Substitutions in an antibody Fv modelled against a clostridial DUF1858 protein

The target is a DUF1858 domain-containing protein from Clostridia, or possibly one domain of it.

Target sequence: MVITKNTLMKDIVEFYPEAYEILARFGIKCLACDGMLNNTLEECAAFHKLDLEKLIKELKQLELPKTDKS

Starting antibody Fv, numbered sequentially along each chain: VH: QVQLQESGPGLVKPSETLSLTCTVSGYSISEYSDWNWIRQPFGKGLEWMGYINAKDRTDFNPSLKNRVTISRDTSKNQFSLKLSSVTAADTAVYYCARPDKDSGLAYWGQGTTVTVSS VL: DIQMTQSPSSLSASVGDRVTITCRASQDISHYLNWYQQKPGKAPKLLIYYTDDLESGVPSRFSGSGSGTDYTFTISSLQPEDIATYFCQQVFSNPLTFGGGTKLEIK

Modelled complex:
């Protein structure tokens, strides 16, 4: 999927399970808090006072094909 | 410091509507946050009832079967709970609470006991 | 709904003992689990969030661990003031759900 500031958090975590760990590294440690799953990425970043551009950059790495040995 | 305080009638008759208000100080309810109601029957566990956020988005515990309404009054910095069609099973201590931005439910009111009795 | 199964339901221990309480979630909650202490007549107090992060002002004798569905709360050396009921809570998805609680008593 294409991740933008308008993408819902629930769509990101459903499509990319690895997103949970990235979000926790940015300090998002209550996924159900503030209705986060039904908020856009921009809205969640505003609540947590995060750098939206940096958060998007980290999450967009999930869009890339992975080299996987499994 | 953020403080929450519940208020409302302690006794409600069966089939009527339970109505409580949480008064918030030290923080604006217009900021992005979940404003929660949680209840605890005496000697029992905690049940999350629902929340309202700064955009008036709500979510409710499906176990309460659409009996719950949560609303805000930003001019008074308050949010409120209505629980319709109460029975003795709704007798509990009722808490309002909010999460901290980086943790769980860090701010709780002191709790108010509501008894449902004839 | 995510069910939280907490054990034991009650526990007696001596001052200085190591105390362990467990919670099992009905599905993977990816570390989104908190621990609360509740003393009689008081609101719950958040001790630990996100599995193992201590809330500000919480003594270091309290700790948490776990992953997936299985989570553990530990008091390394029980103190008299730790008499309380302890609850876990998942914050992965709504509805938020709590474990049934563990009543901790001093022998």

All structures and binding outcomes here are computed predictions, and none is measured in an experiment.

The first trial makes heavy-chain Y32H/D34S in CDR-H1. The starting design has no reliable pose, so the contacts of heavy-chain Tyr32 and Asp34 are unknown. Per the model, binding moves upward, and the pair becomes the running best. Heavy-chain His32 rests against the target's Met36 and Phe47, while Ser34 hydrogen-bonds to the backbone of the target's Cys33. A small, neutral hydroxyl plausibly suits a close approach to this loop, though the credit cannot be divided between the substitutions.

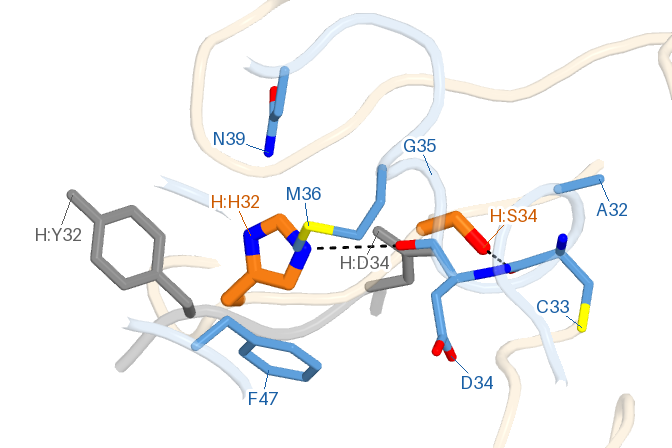
Heavy-chain Y32H/D34S is shown with the target's Cys33, Met36 and Phe47, with old side chains in gray, new ones in orange and target residues in blue. Each close-up shows one of several predicted models, with close polar atoms joined by dashes; the text follows the consensus of the predictions, so the two can differ.

The next trial combines heavy-chain K101R with light-chain Y50P. Heavy-chain Lys101, in CDR-H3, lies against the target's Phe47, and light-chain Tyr50, in CDR-L2, covers the target's Ala24 and Lys29. The predicted binding is weakened, and the pair is dropped. The model no longer places the complex reliably. Proline removes an aromatic surface and constrains the backbone, while arginine enlarges a positive side chain, and either could be responsible.

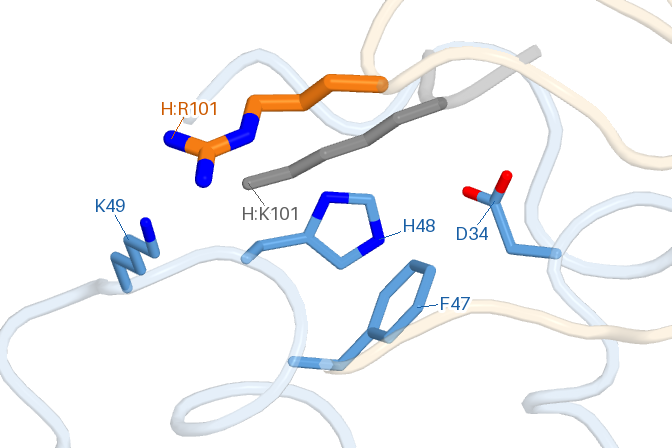
Heavy-chain K101R is shown with the target's Phe47, His48 and Lys49.

Heavy-chain D59L replaces a CDR-H2 aspartate that only grazes the target's Asn38. The variant is predicted to be about as good a binder as the running best and is not kept. The leucine finds a hydrophobic partner in the target's Leu37, but this contact is probably too peripheral to matter.

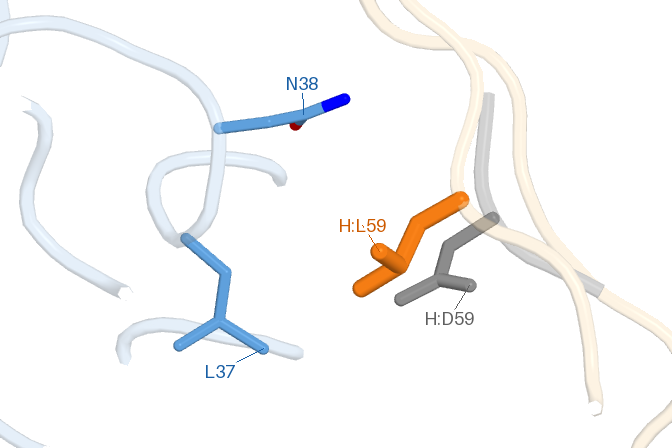
Heavy-chain D59L is shown with the target's Leu37 and Asn38.

Heavy-chain S34D, which restores the original aspartate, is tried with light-chain L96Y. The serine hydrogen-bonds to the backbone of the target's Cys33, and the CDR-L3 leucine sits against the target's Ala32 and Cys33. The pair greatly weakens the predicted association and is discarded. No dependable pose remains. Both substitutions add bulk against the same stretch of loop, and one brings a negative charge near the target's Asp34, so crowding and repulsion are both possible.

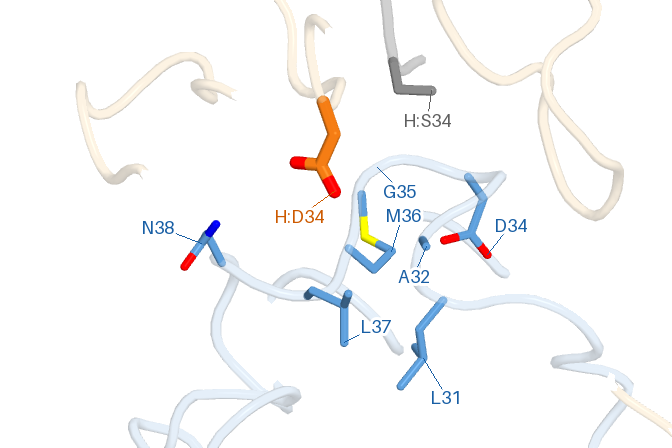
Heavy-chain S34D is shown with the target's Ala32, Asp34 and Gly35.

Heavy-chain Y51L alters a CDR-H2 tyrosine that lies over the target's Gly35 and hydrogen-bonds to its Asn38. This form is expected to grip the target about as tightly, so the tyrosine stays. Leucine gives up the hydrogen bond but covers the target's Cys33 and Gly35. Elsewhere, heavy-chain Asp102 meets the target's Gly27, and light-chain Val91 leaves the target's Cys33. Nonpolar cover seems to matter more here than the hydroxyl does.

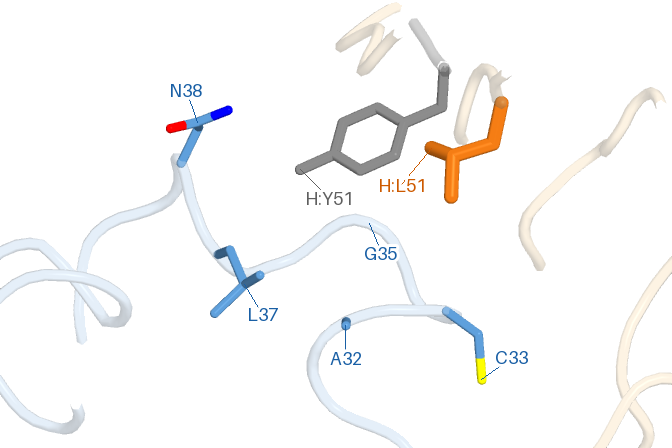
Heavy-chain Y51L is shown with the target's Cys33, Gly35 and Asn38.

Heavy-chain R57N shortens a well-connected CDR-H2 residue. The arginine packs against the target's Asn38, hydrogen-bonds to that residue's backbone and to Asn39, and forms a salt bridge with the target's Glu43. Modelled binding rises, and this variant becomes the running best. The asparagine merely brushes the target's Asn38 and Asn39, so the contacts do not explain the gain. One possibility is that immobilizing and desolvating a long, charged side chain costs more than its bonds repay.

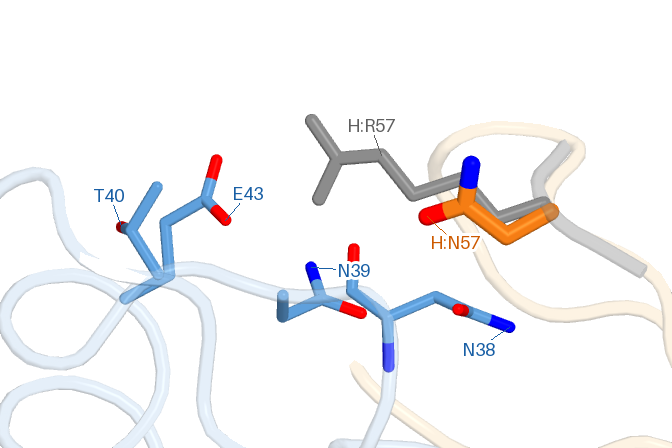
Heavy-chain R57N is shown with the target's Asn38, Asn39 and Glu43.

Heavy-chain S34R replaces the serine that bonds to the backbone of the target's Cys33 and now also touches the target's Asp34. The prediction is for much weaker binding, and the serine is retained. The complex loses its defined pose. Arginine might seem a natural partner for a nearby aspartate, but the likely lesson is that complementary charge is of little use where the side chain has no room.

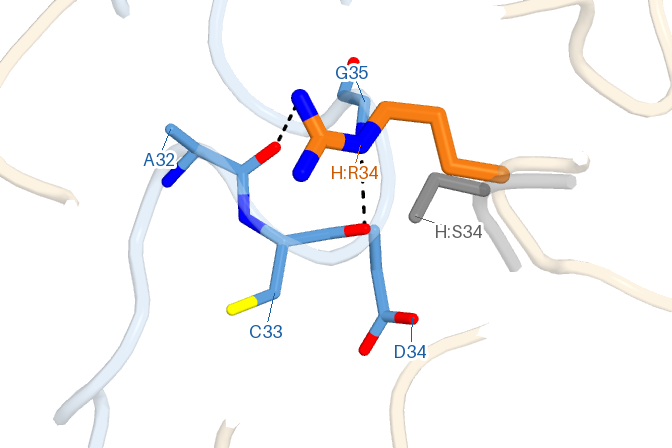
Heavy-chain S34R is shown with the target's Cys33, Asp34 and Gly35.

Heavy-chain K101Q comes with light-chain Y32L. The lysine contacts the target's Phe47 and His48, close to the like charge of its Lys49. The CDR-L1 tyrosine lies against the target's Tyr20 and Lys29 and hydrogen-bonds to the backbone of its Tyr20 and Ile28. The variant is predicted to be a better binder and takes over as the running best. The glutamine keeps the contact with the target's Phe47, and the leucine keeps that with its Tyr20. Heavy-chain Asp102 now sits near the target's Asp34, and light-chain Leu96 loosens from the target's Ala32. Relief of repulsion from the target's Lys49 is a plausible benefit, but neither substitution is tested alone.

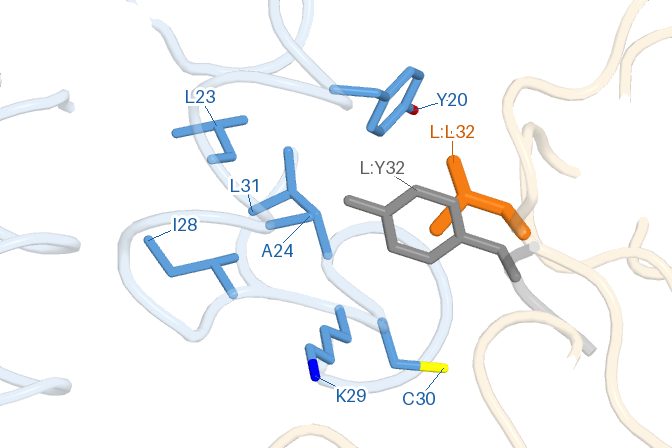
Light-chain Y32L is shown with the target's Tyr20, Ile28 and Lys29.

The following trial pairs heavy-chain D102M with light-chain L32I. The CDR-H3 aspartate touches the target's Gly27 and hydrogen-bonds to its His48, with the like-charged target Asp34 nearby, while the leucine rests on the target's Tyr20. The computed association weakens sharply, and neither substitution is kept. Methionine packs against the target's Gly27 and His48 without the hydrogen bond, isoleucine still meets the target's Tyr20, and light-chain Val91 loses the target's Cys33. These modest changes hardly account for so large a fall, which may reflect the missing carboxylate or the branching of isoleucine near its backbone.

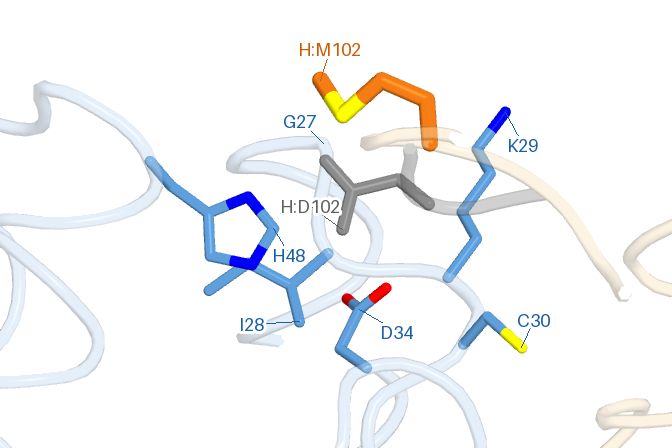
Heavy-chain D102M is shown with the target's Gly27, Asp34 and His48.

Heavy-chain D102T changes the same aspartate beside the target's Gly27 and His48, this time with light-chain Y49E, at a framework tyrosine that lies against the target's Lys29. This form is predicted to grip far less tightly and is set aside. It has no trustworthy pose. Glutamate could in principle pair with the lysine, but it removes a ring that supports the lysine's hydrocarbon stem. That loss, the loss of the heavy-chain carboxylate, or both may be the cause.

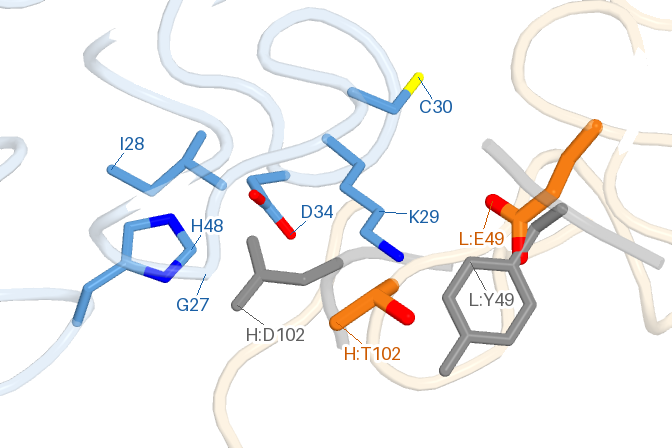
Heavy-chain D102T and light-chain Y49E are shown with the target's Gly27, Lys29 and His48.

Heavy-chain Q101N trims one methylene from the glutamine that contacts the target's Phe47. Per the model, binding moves neither up nor down to any clear degree, and glutamine stays. The asparagine has no lasting target contact, while heavy-chain Asn57 gains a hydrogen bond to the target's Asn39. The result suggests that neutrality matters more at this position than reach.

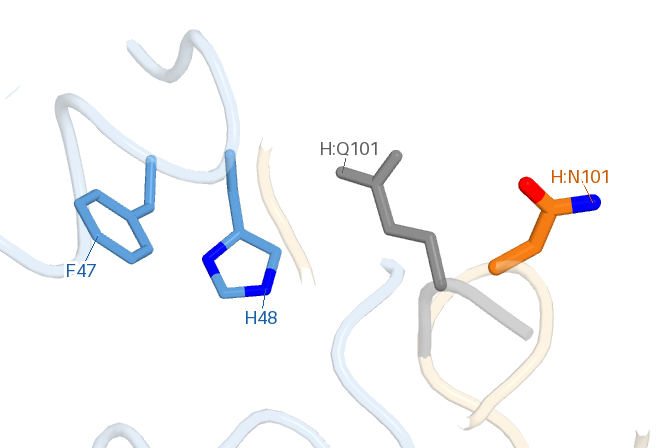
Heavy-chain Q101N is shown with the target's Phe47 and His48.

Light-chain S93R lengthens a CDR-L3 residue that makes no persistent contact with the target. Predicted binding is essentially unchanged, and the substitution is not adopted. The arginine packs against the target's Glu14 and forms a salt bridge with it. An ion pair at the rim probably gains little over the hydration that both charges already enjoy.

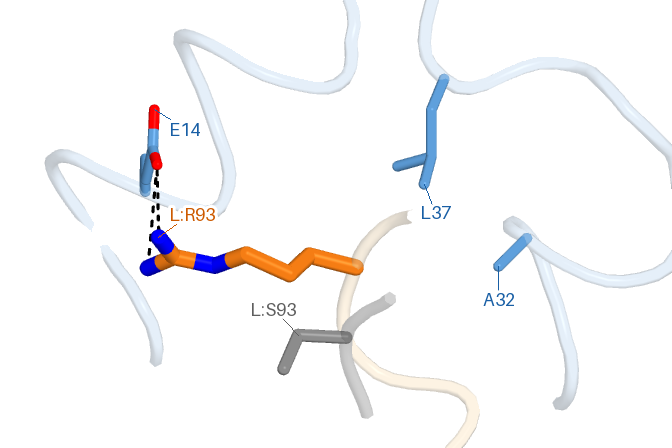
Light-chain S93R is shown with the target's Glu14, Ala32 and Leu37.

Heavy-chain D102E extends the aspartate that touches the target's Gly27 and bonds to its His48. The variant is expected to bind about as well as the running best, which stays in place. Glutamate only skims the target's Gly27 and Lys29, and heavy-chain Gln101 gains a hydrogen bond to the backbone of the target's Phe47. The bond to the target's His48 thus appears dispensable. Set beside the methionine and threonine trials, this hints that negative charge is what counts, although both of those carry a second substitution.

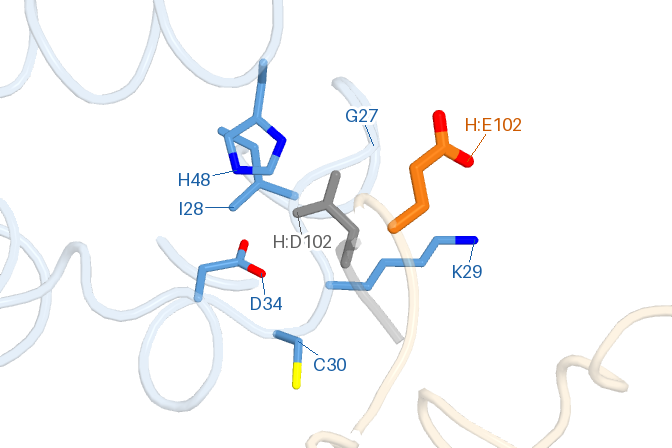
Heavy-chain D102E is shown with the target's Gly27, Lys29 and His48.

Light-chain L32V/D53A changes the leucine on the target's Tyr20 and a CDR-L2 aspartate that forms a salt bridge with the target's Lys29. The pair weakens the modelled association and is dropped. Valine still touches the target's Tyr20, but alanine has no partner. Other contacts shift: light-chain Ser30 and Phe92 reach the target's Pro17 and Val13, while light-chain Tyr50 and Val91 leave the target's Ala24 and Cys33. Losing the salt bridge is a reasonable explanation, though the smaller valine may contribute.

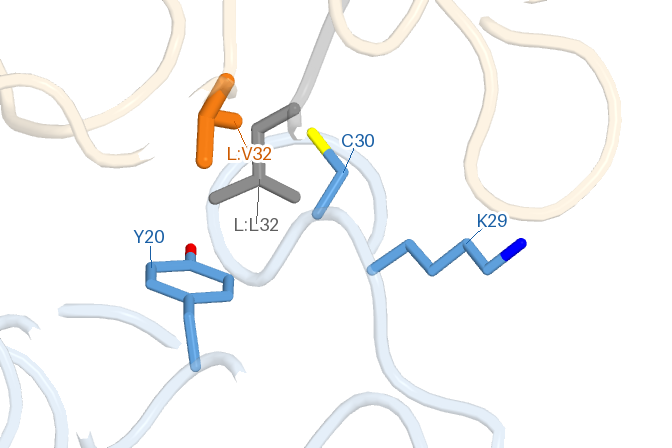
Light-chain L32V is shown with the target's Tyr20, Lys29 and Cys30.

Heavy-chain S34H puts a ring in place of the serine that meets the target's Cys33 backbone and Asp34. This form is predicted to hold the target far less tightly and is discarded. Again the model finds no reliable pose. Histidine and arginine each fare badly alone, as does aspartate in a pair, which points to size as the shared difficulty.

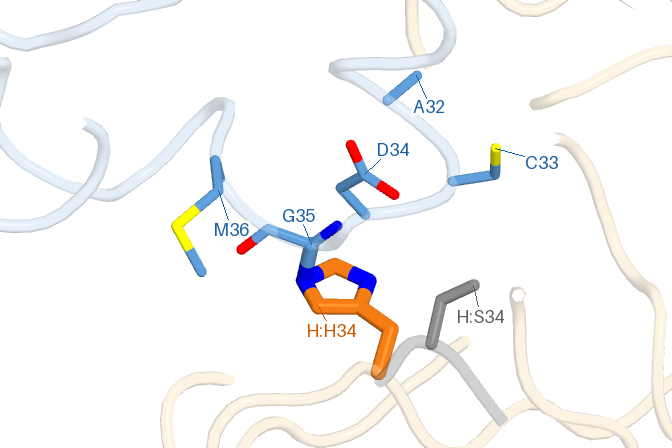
Heavy-chain S34H is shown with the target's Cys33, Asp34 and Gly35.

Heavy-chain Y51R and light-chain Y50S replace two tyrosines, the first lying over the target's Gly35 and the second over its Ala24 and Lys29. Computed binding falls steeply, and both tyrosines are retained. Arginine packs on the target's Ala32 and Gly35 and bonds to the backbone of that alanine, but serine makes no stable contact. Heavy-chain Asp102 trades its bond to the target's His48 for contact with its Lys29. Both trials that remove light-chain Tyr50 lose ground, suggesting that its ring matters, though placing a charge where leucine is tolerated could also be costly.

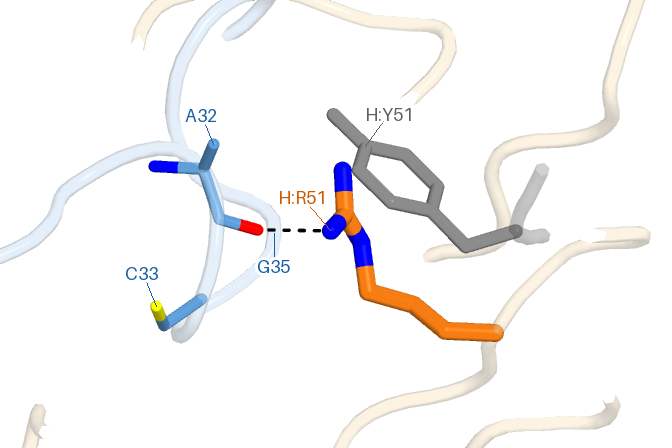
Heavy-chain Y51R is shown with the target's Ala32, Cys33 and Gly35.

Light-chain N34S/L96V shrinks two residues that lightly touch the target's Cys30 and Ala32, respectively. The model calls binding about the same, and the pair is not carried forward. Serine loses contact, and valine still grazes the target's Ala32. Heavy-chain Asp102 now packs against the target's Lys29 and hydrogen-bonds to the backbone of its Lys29 and Cys30. The old contacts may contribute little, or the new ones may compensate.

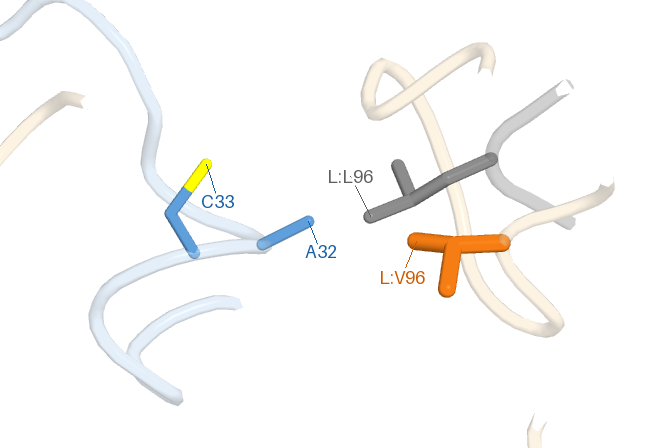
Light-chain L96V is shown with the target's Ala32 and Cys33.

Light-chain S30R replaces a CDR-L1 serine that just brushes the target's Pro17 and Tyr20. The variant is predicted to be a better binder and becomes the running best. Arginine lies along the target's Pro17 and Glu18 and forms a salt bridge with its Glu21. Heavy-chain Asn57 and Gln101 gain hydrogen bonds to the target's Asn39 and Phe47 backbone, heavy-chain Asp102 is no longer close to the target's Asp34, and light-chain Val91 leaves the target's Cys33. This arginine probably helps because it combines packing along a helix with a positive charge between acidic residues.

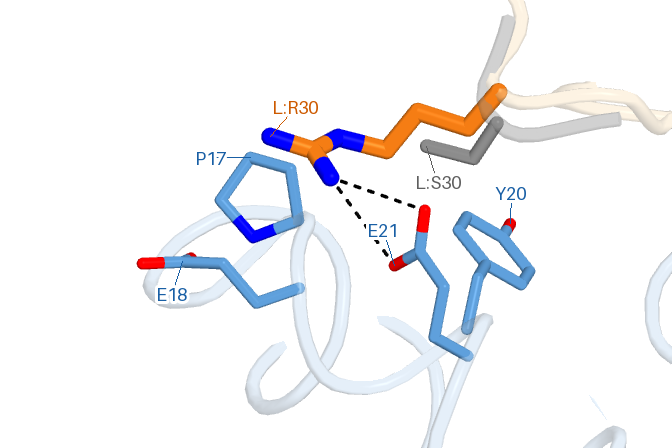
Light-chain S30R is shown with the target's Pro17, Glu18 and Glu21.

The best design overall carries heavy-chain Y32H/D34S/R57N/K101Q and light-chain S30R/Y32L. It has a confidently modelled interface and is predicted to bind far better than the starting design.

Final sequence: VH: QVQLQESGPGLVKPSETLSLTCTVSGYSISEHSSWNWIRQPFGKGLEWMGYINAKDNTDFNPSLKNRVTISRDTSKNQFSLKLSSVTAADTAVYYCARPDQDSGLAYWGQGTTVTVSS VL: DIQMTQSPSSLSASVGDRVTITCRASQDIRHLLNWYQQKPGKAPKLLIYYTDDLESGVPSRFSGSGSGTDYTFTISSLQPEDIATYFCQQVFSNPLTFGGGTKLEIK

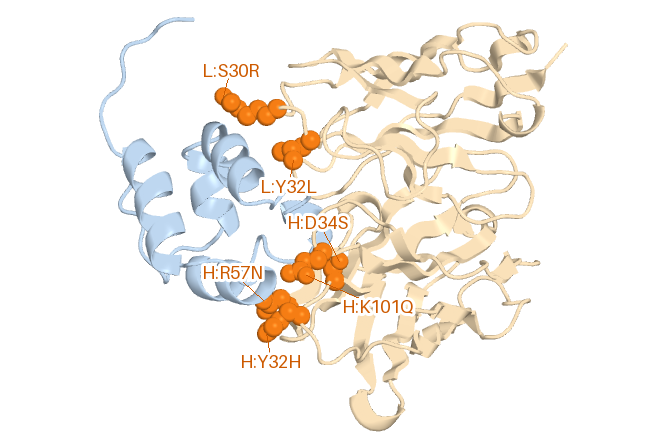
The whole final complex is shown with the target in pale blue, the binder in pale orange and the side chains that differ from the start as orange spheres.

The predictions favor a close, uncrowded fit around the target's loop from Cys30 to Gly35. Heavy-chain position 34 is best left as a small serine that bonds to the backbone of the target's Cys33. Heavy-chain Pro99 and light-chain Val91 and Leu96 supply nonpolar packing around it, and heavy-chain position 51 accepts tyrosine or leucine. Further along, heavy-chain Asn53 and Asn57 bond to the target's Asn39, with asparagine preferred to arginine at position 57, and heavy-chain Lys55 pairs with the target's Glu43. The target's Phe47 is met by heavy-chain His32 and Gln101. A neutral amide appears to suit heavy-chain position 101, and an acidic residue position 102.

On the light chain, the predictions favor arginine at position 30 beside the target's Glu18 and Glu21, with Leu32 and Phe92 against the target's Tyr20. The target's Lys29 appears to want both aromatic cover, from light-chain Tyr49 and Tyr50, and a countercharge, from light-chain Asp53, although that evidence comes from paired substitutions. The modelled outcomes argue against bulk at heavy-chain position 34, against stripping away the partners of the target's Lys29, and probably against positive charge near its Lys49. An added contact at the rim, even a salt bridge, does not by itself ensure better predicted binding.